# Designing an antibody Fv against YjcQ

The target is the YjcQ protein from Paenibacillus: MRVGYSILKEIHNNEFTPEAKDYGLEDHEFIRMVKLLEKKGYLENILIVGDFFSLKQTKLTIKGIHFLAEHSDLDIHYPTSRSERIAWIQEDKRMYSNGAE

The starting Fv, numbered sequentially along each chain: VH: DVQLQESGPSLVKPSQTLSLTCSVTGDSITNNAWSWIRKFPGNRLEYMGFVFDEENIRYNPSLKSRISITRDTSKNQYYLDLNSVTTEDTATYYCANANFQYWGQGTLVTVSA VL: DIVLTQSPATLSVTPGNSVSLSCRASQSVHFLLHWYQQKSHESPRLLIKYSDNRESGIPSRFSGSGSGTDFTLSINSVETEDFGMYFCQQNFSSNLTFGGGTKLEIK

Folding the sequences together gives this model.
């Protein structure tokens, strides 16, 4: 939940492009998260071409904007710094497992 | 609907530059990344490279010394230049967007003396 | 480069039967593997993206599976319009590569 939320929020804010390292992920794990957001209908105009990855022209769909609004409680403690995102994500262990963790 | 159309010569002599144009209709080329692919005799497909914008262009390493891919946003076109061709460059050339969802119909280019 | 090996090279099938086409990568491409159909005198057509995501407008008889190095395109109840070439393509490495193709033909 939190990784997906942060990716959508940062794309929407358009201050900088989120990267795998912002979340402690390998590139293929990050691409999988972006694909999941695309599959859920939250994003459009995603570019993945080999080792080139760009979210520059990626935008939230109307459904993606509604998702941010539905989960706006996550904004309360949302980090202002890129370096704090891993810690913020680790507060919600559901983001790292298919089950209990 | 997005449509792509290749244009250019069907015959090029060895050592010359092969130059192709892809015309895009139905959307602005600034809304995607655009690639060139070629199909050799025998059905082997080869990715040649893509252009996203003037700072983000990528080439197949095997072609990097001879290839140039550029775009002209005012004409909604992008281009392939392949220098110093040999008979090994004989192929059907396709333009496509970078995720290969939209393809042109292809143009056969023969390299022979 | 990542080599994609497709098998069989040719697959003969009677319409109505089901088939599976194989694509094996020389190293892991995770889920960044796509499938294309190319009929005679036509351009390639994207069928399946990211191993298992059917492209919009593609019939449900087409499905994809696999991850890592071994991938399968399945066609349930083959129809006459399905005959042609099928290619896999990886979008994992800096140099995108295609498989050699499988020709699906009428038995």
């Amino acid at each position: 939940m939190r990784v997906g939320y942060s990716i959508l929020k940062e794309i929407h804010n358009n201050e900088f492009t989120p990267e795998a390292k912002d979340y402690g992920l390998e590139d293929h794990e990050f691409i999988r998260m972006v694909k999941l957001l695309e599959k859920k209908g939250y994003l459009e105009n995603i570019l993945i071409v080999g080792d080139f990855f760009s979210l520059k022209q990626t935008k939230l769909t109307i459904k993606g904007i509604h998702f941010l609004a539905e989960h706006s409680d996550l904004d309360i403690h949302y980090p202002t710094s890129r370096s704090e995102r891993i810690a913020w994500i680790q507060e919600d262990k559901r983001m790292y497992s298919n089950g209990a963790e | 609907d997005v449509q792509l159309q290749e244009s250019g010569p069907s015959l090029v002599k060895p050592s010359q530059t092969l130059s192709l144009t892809c015309s895009v209709t139905g959307d602005s080329i600034t809304n995607n990344a655009w690639s060139w692919i070629r199909k050799f005799p025998g059905n082997r497909l080869e990715y040649m490279g893509f252009v996203f914008d003037e700072e983000n262009i990528r080439y197949n390493p095997s072609l990097k010394s001879r290839i140039s891919i550029t775009r002209d946003t005012s004409k909604n076109q992008y281009y392939l230049d392949l220098n110093s061709v040999t008979t090994e460059d004989t192929a059907t050339y396709y333009c496509a967007n970078a995720n290969f969802q939209y393809w042109g119909q292809g143009t056969l280019v023969t390299v022979s003396a | 480069d990542i080599v994609l090996t497709q098998s069989p090279a040719t697959l003969s099938v009677t319409p109505g039967n089901s088939v599976s086409l194989s694509c094996r990568a020389s190293q892991s491409v995770h889920f960044l593997l796509h499938w294309y159909q190319q009929k005679s005198h036509e351009s390639p057509r994207l069928l399946i993206k990211y191993s298992d995501n059917r492209e919009s407008g593609i019939p449900s008889r087409f499905s994809g599976s696999g991850s890592g190095t071994d991938f399968t395109l399945s066609i349930n109840s083959v129809e006459t319009e399905d005959f042609g070439m099928y290619f896999c393509q990886q979008n994992f490495s800096s140099n995108l590569t295609f498989g050699g193709g499988t020709k699906l033909e009428i038995k």

All structures and binding effects described here come from computation, not measurement.

## Trial 1

What do VL F31W and L32N do to the starting design, our first template?

Prediction: The variant ranks about the same, so the template stays. Trp31 keeps the phenylalanine's contact with target Lys35 and also reaches Lys39, while Asn32 hydrogen-bonds to Lys35. VL Asn91 loses its hydrogen bond to the target Gly50 backbone, which may offset these gains.

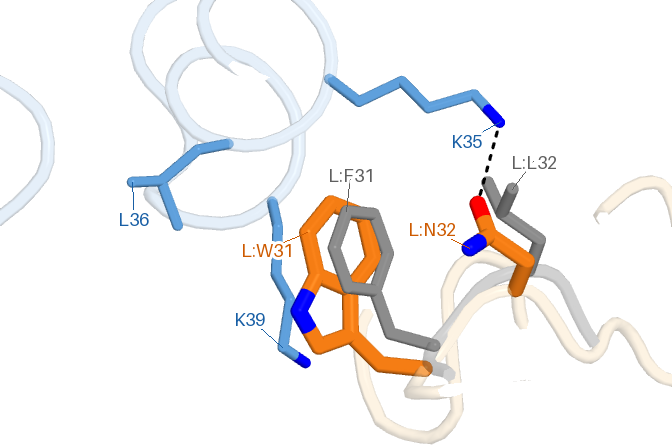
VL F31W and L32N beside target Lys35, Leu36 and Lys39, with old side chains gray, new ones orange and target residues blue. Dashes in these pictures mark polar contacts in a single prediction; the text counts only contacts that most of the models share.

## Trial 2

How do VL N91Q and F92A fare?

Prediction: The ranking hardly moves. Asn91 hydrogen-bonds to the backbone of target Ile48 and Gly50 and rests against Val49, whereas the longer glutamine engages only Ile48, still through a hydrogen bond. Ala92 gives up just a faint contact with target Gly50.

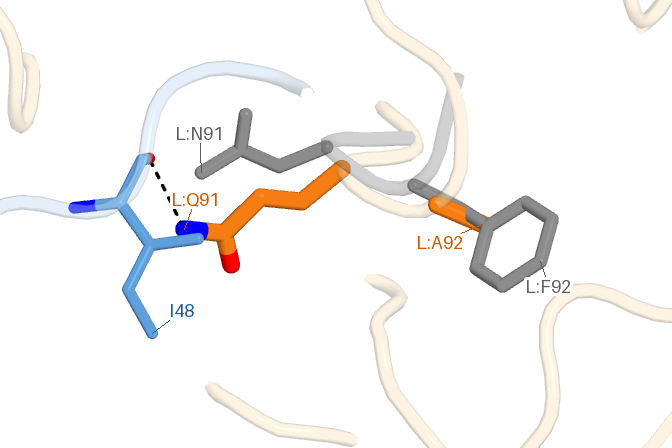
VL N91Q and F92A with target Ile48.

## Trial 3

What happens with VL K49F and N91L?

Prediction: This pair ranks lower. Framework position 49 only grazes target Glu38 with either residue. Leu91 bonds to target Gly50 through its backbone, but its side chain cannot form hydrogen bonds, and the one to Ile48 disappears. That loss may outweigh a new salt bridge between VH Arg58 and target Asp51.

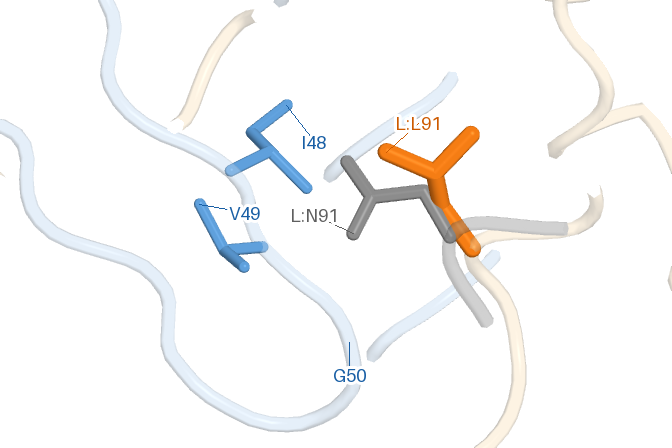
VL N91L with target Ile48, Val49 and Gly50.

## Trial 4

Where does VH F50W land when combined with VL N53A, N91M and L96H?

Prediction: It ranks lower than the template. Trp50 still covers target Val49 and Phe52, His96 adds contact with target Gly50, and Ala53 loses a slight touch on target Lys39. Met91 stays against target Val49 but makes neither of the asparagine's hydrogen bonds, a plausible cause among the four changes.

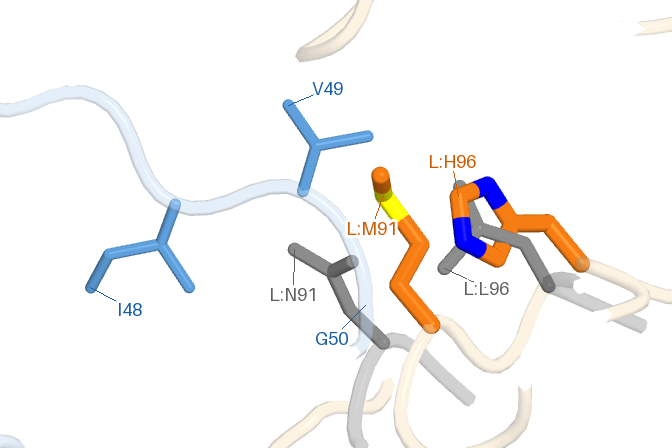
VL N91M and L96H with target Ile48, Val49 and Gly50.

## Trial 5

What about VH D53N with VL Y50A, F92Y and S93P?

Prediction: The combination ranks lower. VH position 53 has no lasting contact either way. Ala50 drops the tyrosine's light contacts with target Glu38 and Ile48, Tyr92 grazes target His28, and Pro93 gains a backbone hydrogen bond with target Asp51. VL Asn91 loses its bond to target Gly50, but no single change can be blamed.

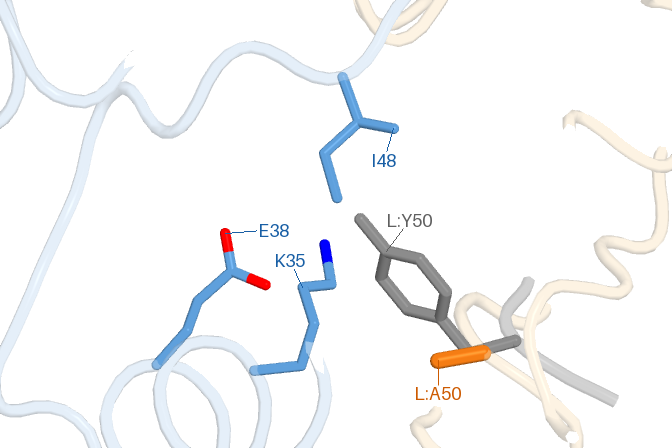
VL Y50A with target Lys35, Glu38 and Ile48.

## Trial 6

How does the Fv respond to VH F50L and F52V plus VL L32I and Y50F?

Prediction: It ranks far lower. No reliable pose emerges, so the new contacts are unknown. In the template, the two VH phenylalanines cover target Leu47, Val49 and Phe52, while the two VL residues touch little. Shrinking both rings may leave that hydrophobic patch poorly covered.

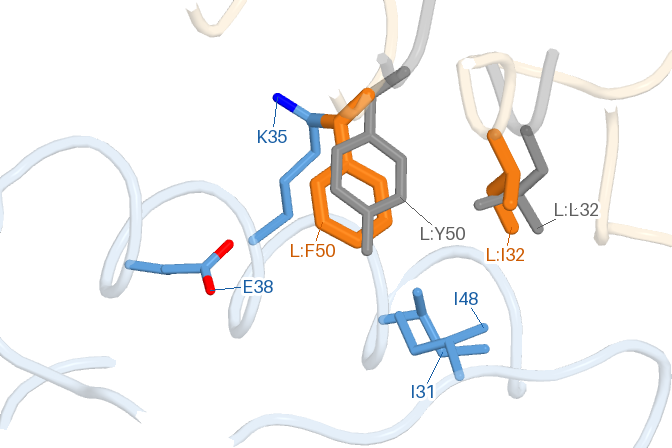
VL Y50F and L32I with target Ile31, Lys35, Glu38 and Ile48.

## Trial 7

Do VL Y50S and S93N alter the ranking?

Prediction: The design ranks roughly level with the template. Ser50 trades the tyrosine's glancing contacts for a backbone hydrogen bond to target Lys39, and Asn93 only brushes target Gly50. New hydrogen bonds from VH Asn99 to target Ile48 and from VL Ser94 to target Asp51 bring no clear advantage.

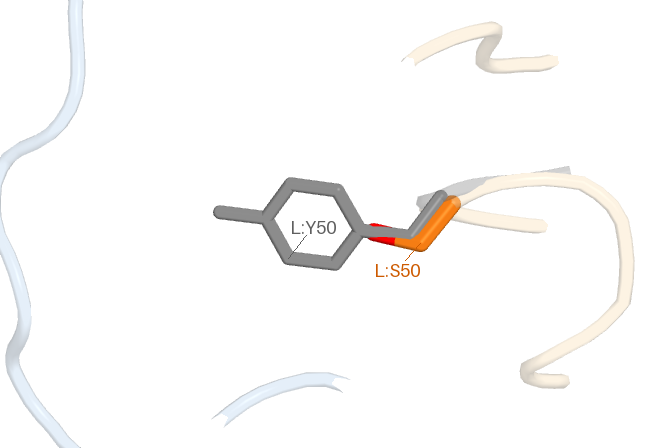
VL Y50S, with no target residue near enough to draw.

## Trial 8

What is the effect of two acidic changes, VL N53D and N91D?

Prediction: The rank is essentially unchanged. Asp53, like the asparagine, barely reaches target Lys39. Asp91 leaves target Ile48, Val49 and Gly50 for a salt bridge and backbone hydrogen bond with Lys35, and VH Arg58 pairs with target Asp51. These charge pairs may compensate for the lost bonds.

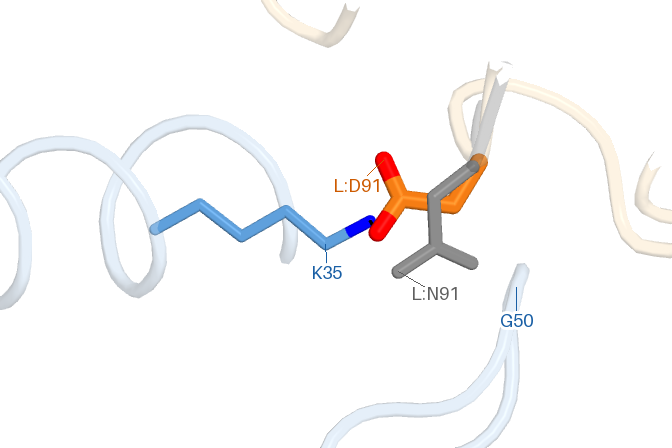
VL N91D with target Lys35 and Gly50.

## Trial 9

How does VH R58S fare alongside VL F31L, Y50L and S93I?

Prediction: Together they rank lower. Leu31 loses the ring's contact with target Lys35, and Ser58 loses a marginal one with target Phe52. Ile93 remains peripheral. Leu50 lies against target Glu38, where a purely hydrophobic side chain may be a poor partner for the charge.

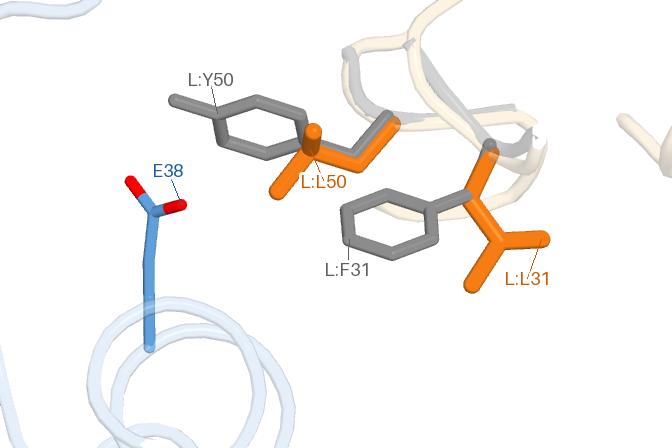
VL Y50L and F31L with target Glu38.

## Trial 10

What follows from VH T30Y, N56F and A98I with VL H30N?

Prediction: The result ranks lower. VH Tyr30 hydrogen-bonds to target Lys56, Phe56 keeps contact with target Phe52, and Ile98 presses on target Leu47 and Val49, which alanine only skimmed. VL position 30 stays uninvolved, while VL Asn91 now bonds to target Gly50 through its backbone instead of its side chain. These contacts do not clearly explain the drop.

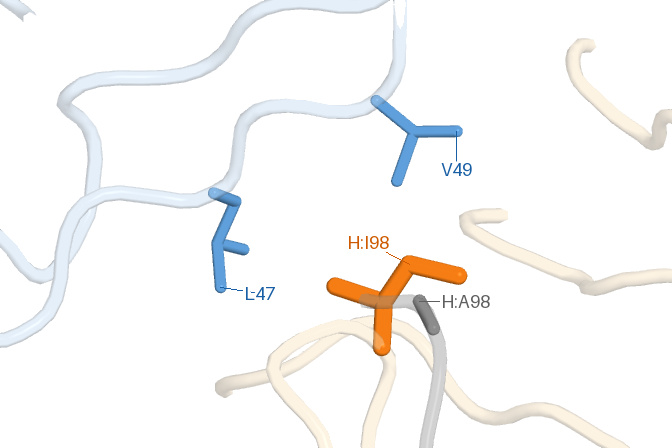
VH A98I with target Leu47 and Val49.

## Trial 11

Where do VH F52W and VL N53G place the design?

Prediction: It ranks alongside the template. Trp52 keeps the contacts with target Leu47 and Phe52 and extends to Ser54 and Lys56, while Gly53 loses a faint touch on target Lys39. There seems to be room for a larger ring, without evident benefit.

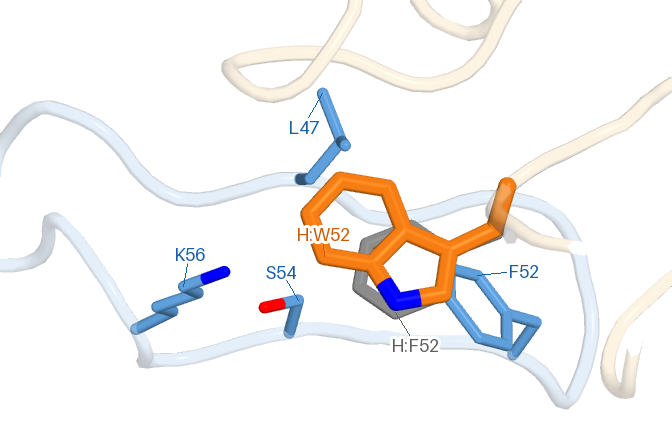
VH F52W with target Leu47, Phe52, Ser54 and Lys56.

## Trial 12

What if VH F50M and F52Q accompany VL L32Y and Y50E?

Prediction: The ranking is about even. The pose shifts, with Met50 against target Leu47 and Phe52, and Gln52 exchanging hydrophobic packing for hydrogen bonds to target Ser54 and Gln57. Tyr32 meets target Ile48, and Glu50 pairs with target Lys35 but sits near the like-charged Glu38. VH Ala33, VL Phe31 and VL Asn91 each lose a contact, so gains and losses may cancel.

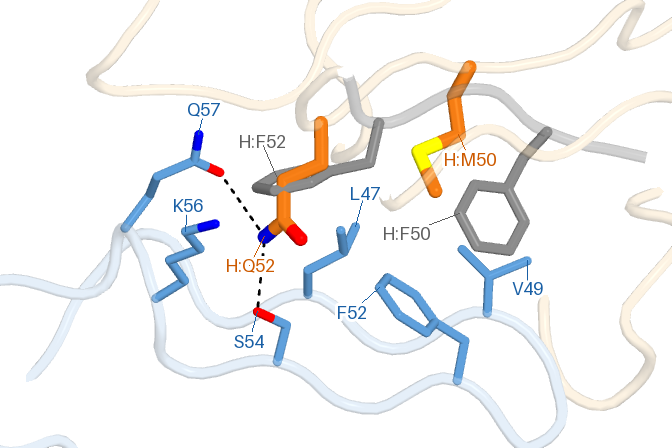
VH F52Q and F50M with target Leu47, Val49, Phe52, Ser54, Lys56 and Gln57.

## Trial 13

How do VH F52Y and VL F92L compare with the template?

Prediction: The pair ranks higher and becomes the template. Tyr52 preserves the ring's packing against target Leu47 and Phe52 and adds a hydrogen bond to Ser54. Leu92, like the phenylalanine, touches the target only lightly. VL His30 and Ser94 gain hydrogen bonds to target Arg32 and Asp51, respectively. Adding polar contacts while keeping the packing may explain the rise, though neither change is tested alone.

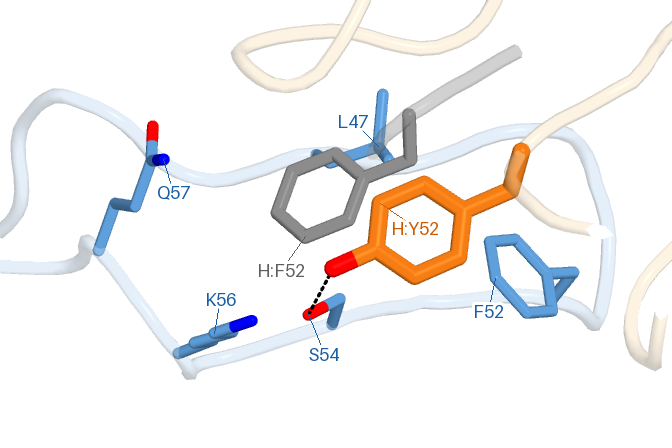
VH F52Y with target Leu47, Phe52, Ser54, Lys56 and Gln57.

## Trial 14

What do VL N53D and L92Y do to this template?

Prediction: They leave the rank much as it is and are not kept. Asp53 loses the asparagine's hydrogen bond to the target Lys39 backbone, and Tyr92 only skims target Gly50 and Asp51. VL His30 and Phe31 settle against target His28, but the recently gained bonds to target Ser54 and Arg32 vanish, perhaps an even trade.

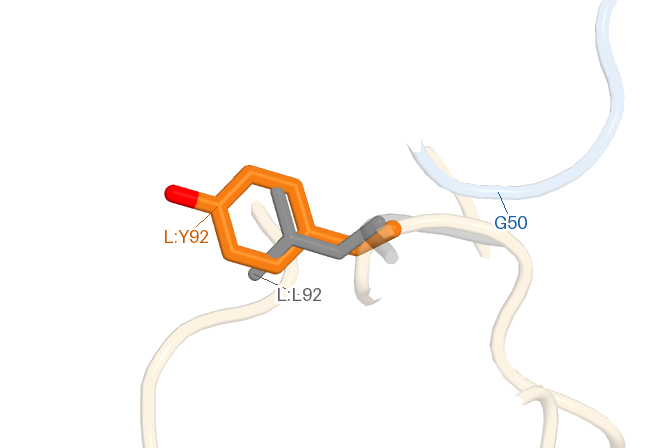
VL L92Y with target Gly50.

## Trial 15

And if VL L92Y is paired with VH A98G?

Prediction: This version ranks higher, and both changes enter the template. Gly98, like alanine, only grazes target Leu47, Ile48 and Val49, and Tyr92 also touches little. Elsewhere, VL Tyr50 gains packing and VL Asn91 a hydrogen bond at target Ile48, while the bonds to target Ser54 and Arg32 go. Glycine may let neighbouring loops settle, but the changed residues' own contacts do not explain the rise.

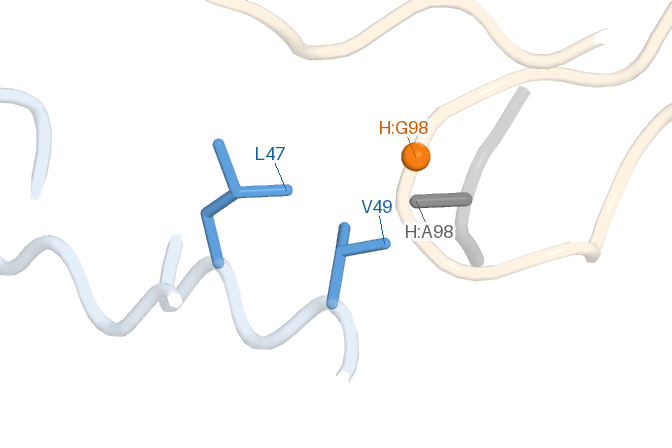
VH A98G with target Leu47 and Val49.

## Trial 16

What comes of VH Y52H with VL H30Y, L32F and N53D?

Prediction: The design ranks higher, and all four changes are kept. His52 retains contact with target Leu47 and Phe52, as Tyr30 does with target His28. Phe32 lies against target His28 and Ile31, where leucine scarcely reached Ile31, and Asp53 forms a salt bridge with target Lys39. A closer fit to this helix is a likely reason, though N53D also appears in two trials that bring no gain.

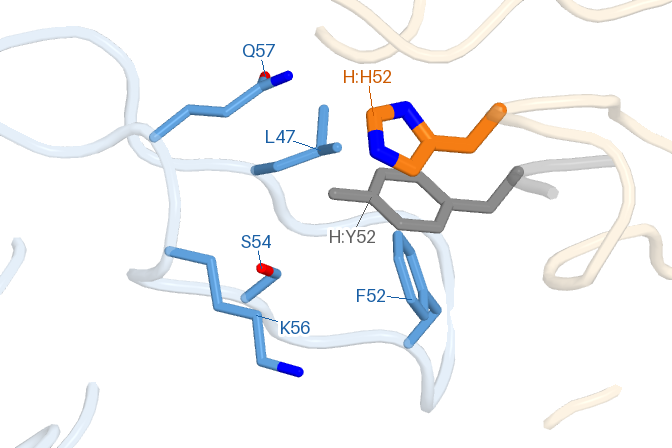
VH Y52H with target Leu47, Phe52, Ser54, Lys56 and Gln57.

## What YjcQ wants from a binder

The design from trial 16 is the best overall. It ranks far higher than the start and has a confidently predicted interface. Relative to the start, it carries VH F52H and A98G and VL H30Y, L32F, N53D and F92Y.

Its sequence is: VH: DVQLQESGPSLVKPSQTLSLTCSVTGDSITNNAWSWIRKFPGNRLEYMGFVHDEENIRYNPSLKSRISITRDTSKNQYYLDLNSVTTEDTATYYCANGNFQYWGQGTLVTVSA VL: DIVLTQSPATLSVTPGNSVSLSCRASQSVYFFLHWYQQKSHESPRLLIKYSDDRESGIPSRFSGSGSGTDFTLSINSVETEDFGMYFCQQNYSSNLTFGGGTKLEIK

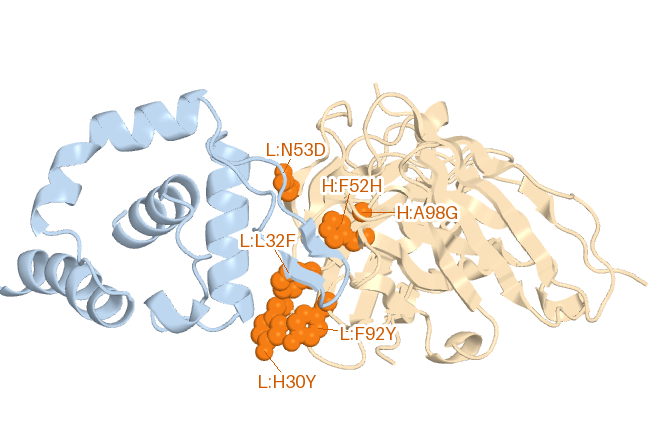
The whole final complex, with the target pale blue, the binder pale orange and side chains that differ from the start as orange spheres.

The predictions favor covering the hydrophobic strand residues Leu47, Val49 and Phe52 of the target, here with VH Ala33, Phe50, His52 and Asn56 and VL Leu96. At VH 52, phenylalanine, tyrosine, tryptophan and histidine all maintain this packing, while glutamine is tolerated in a shifted pose. Nearby, VH 98 appears to suit a small residue.

They also favor a polar side chain at VL 91, where asparagine bonds to the backbone of target Ile48 and Gly50. The backbones of VL Tyr92 and Ser93 extend that network to target Asp51, and the VH Thr30 backbone bonds to target Gln57. Along the target helix, the favored arrangement sets aromatic rings at VL 30 to 32 against His28, Ile31 and Arg32, with VL Tyr50 on target Lys35 and VL Asp53 opposite target Lys39.

Since changes always come in groups, the cautions are inferences. The predictions disfavor replacing both VH 50 and 52 with smaller aliphatic residues, putting leucine or methionine at VL 91, and placing a wholly nonpolar side chain at VL 50. Extra contacts alone do not ensure a higher rank, so weigh each against what it displaces.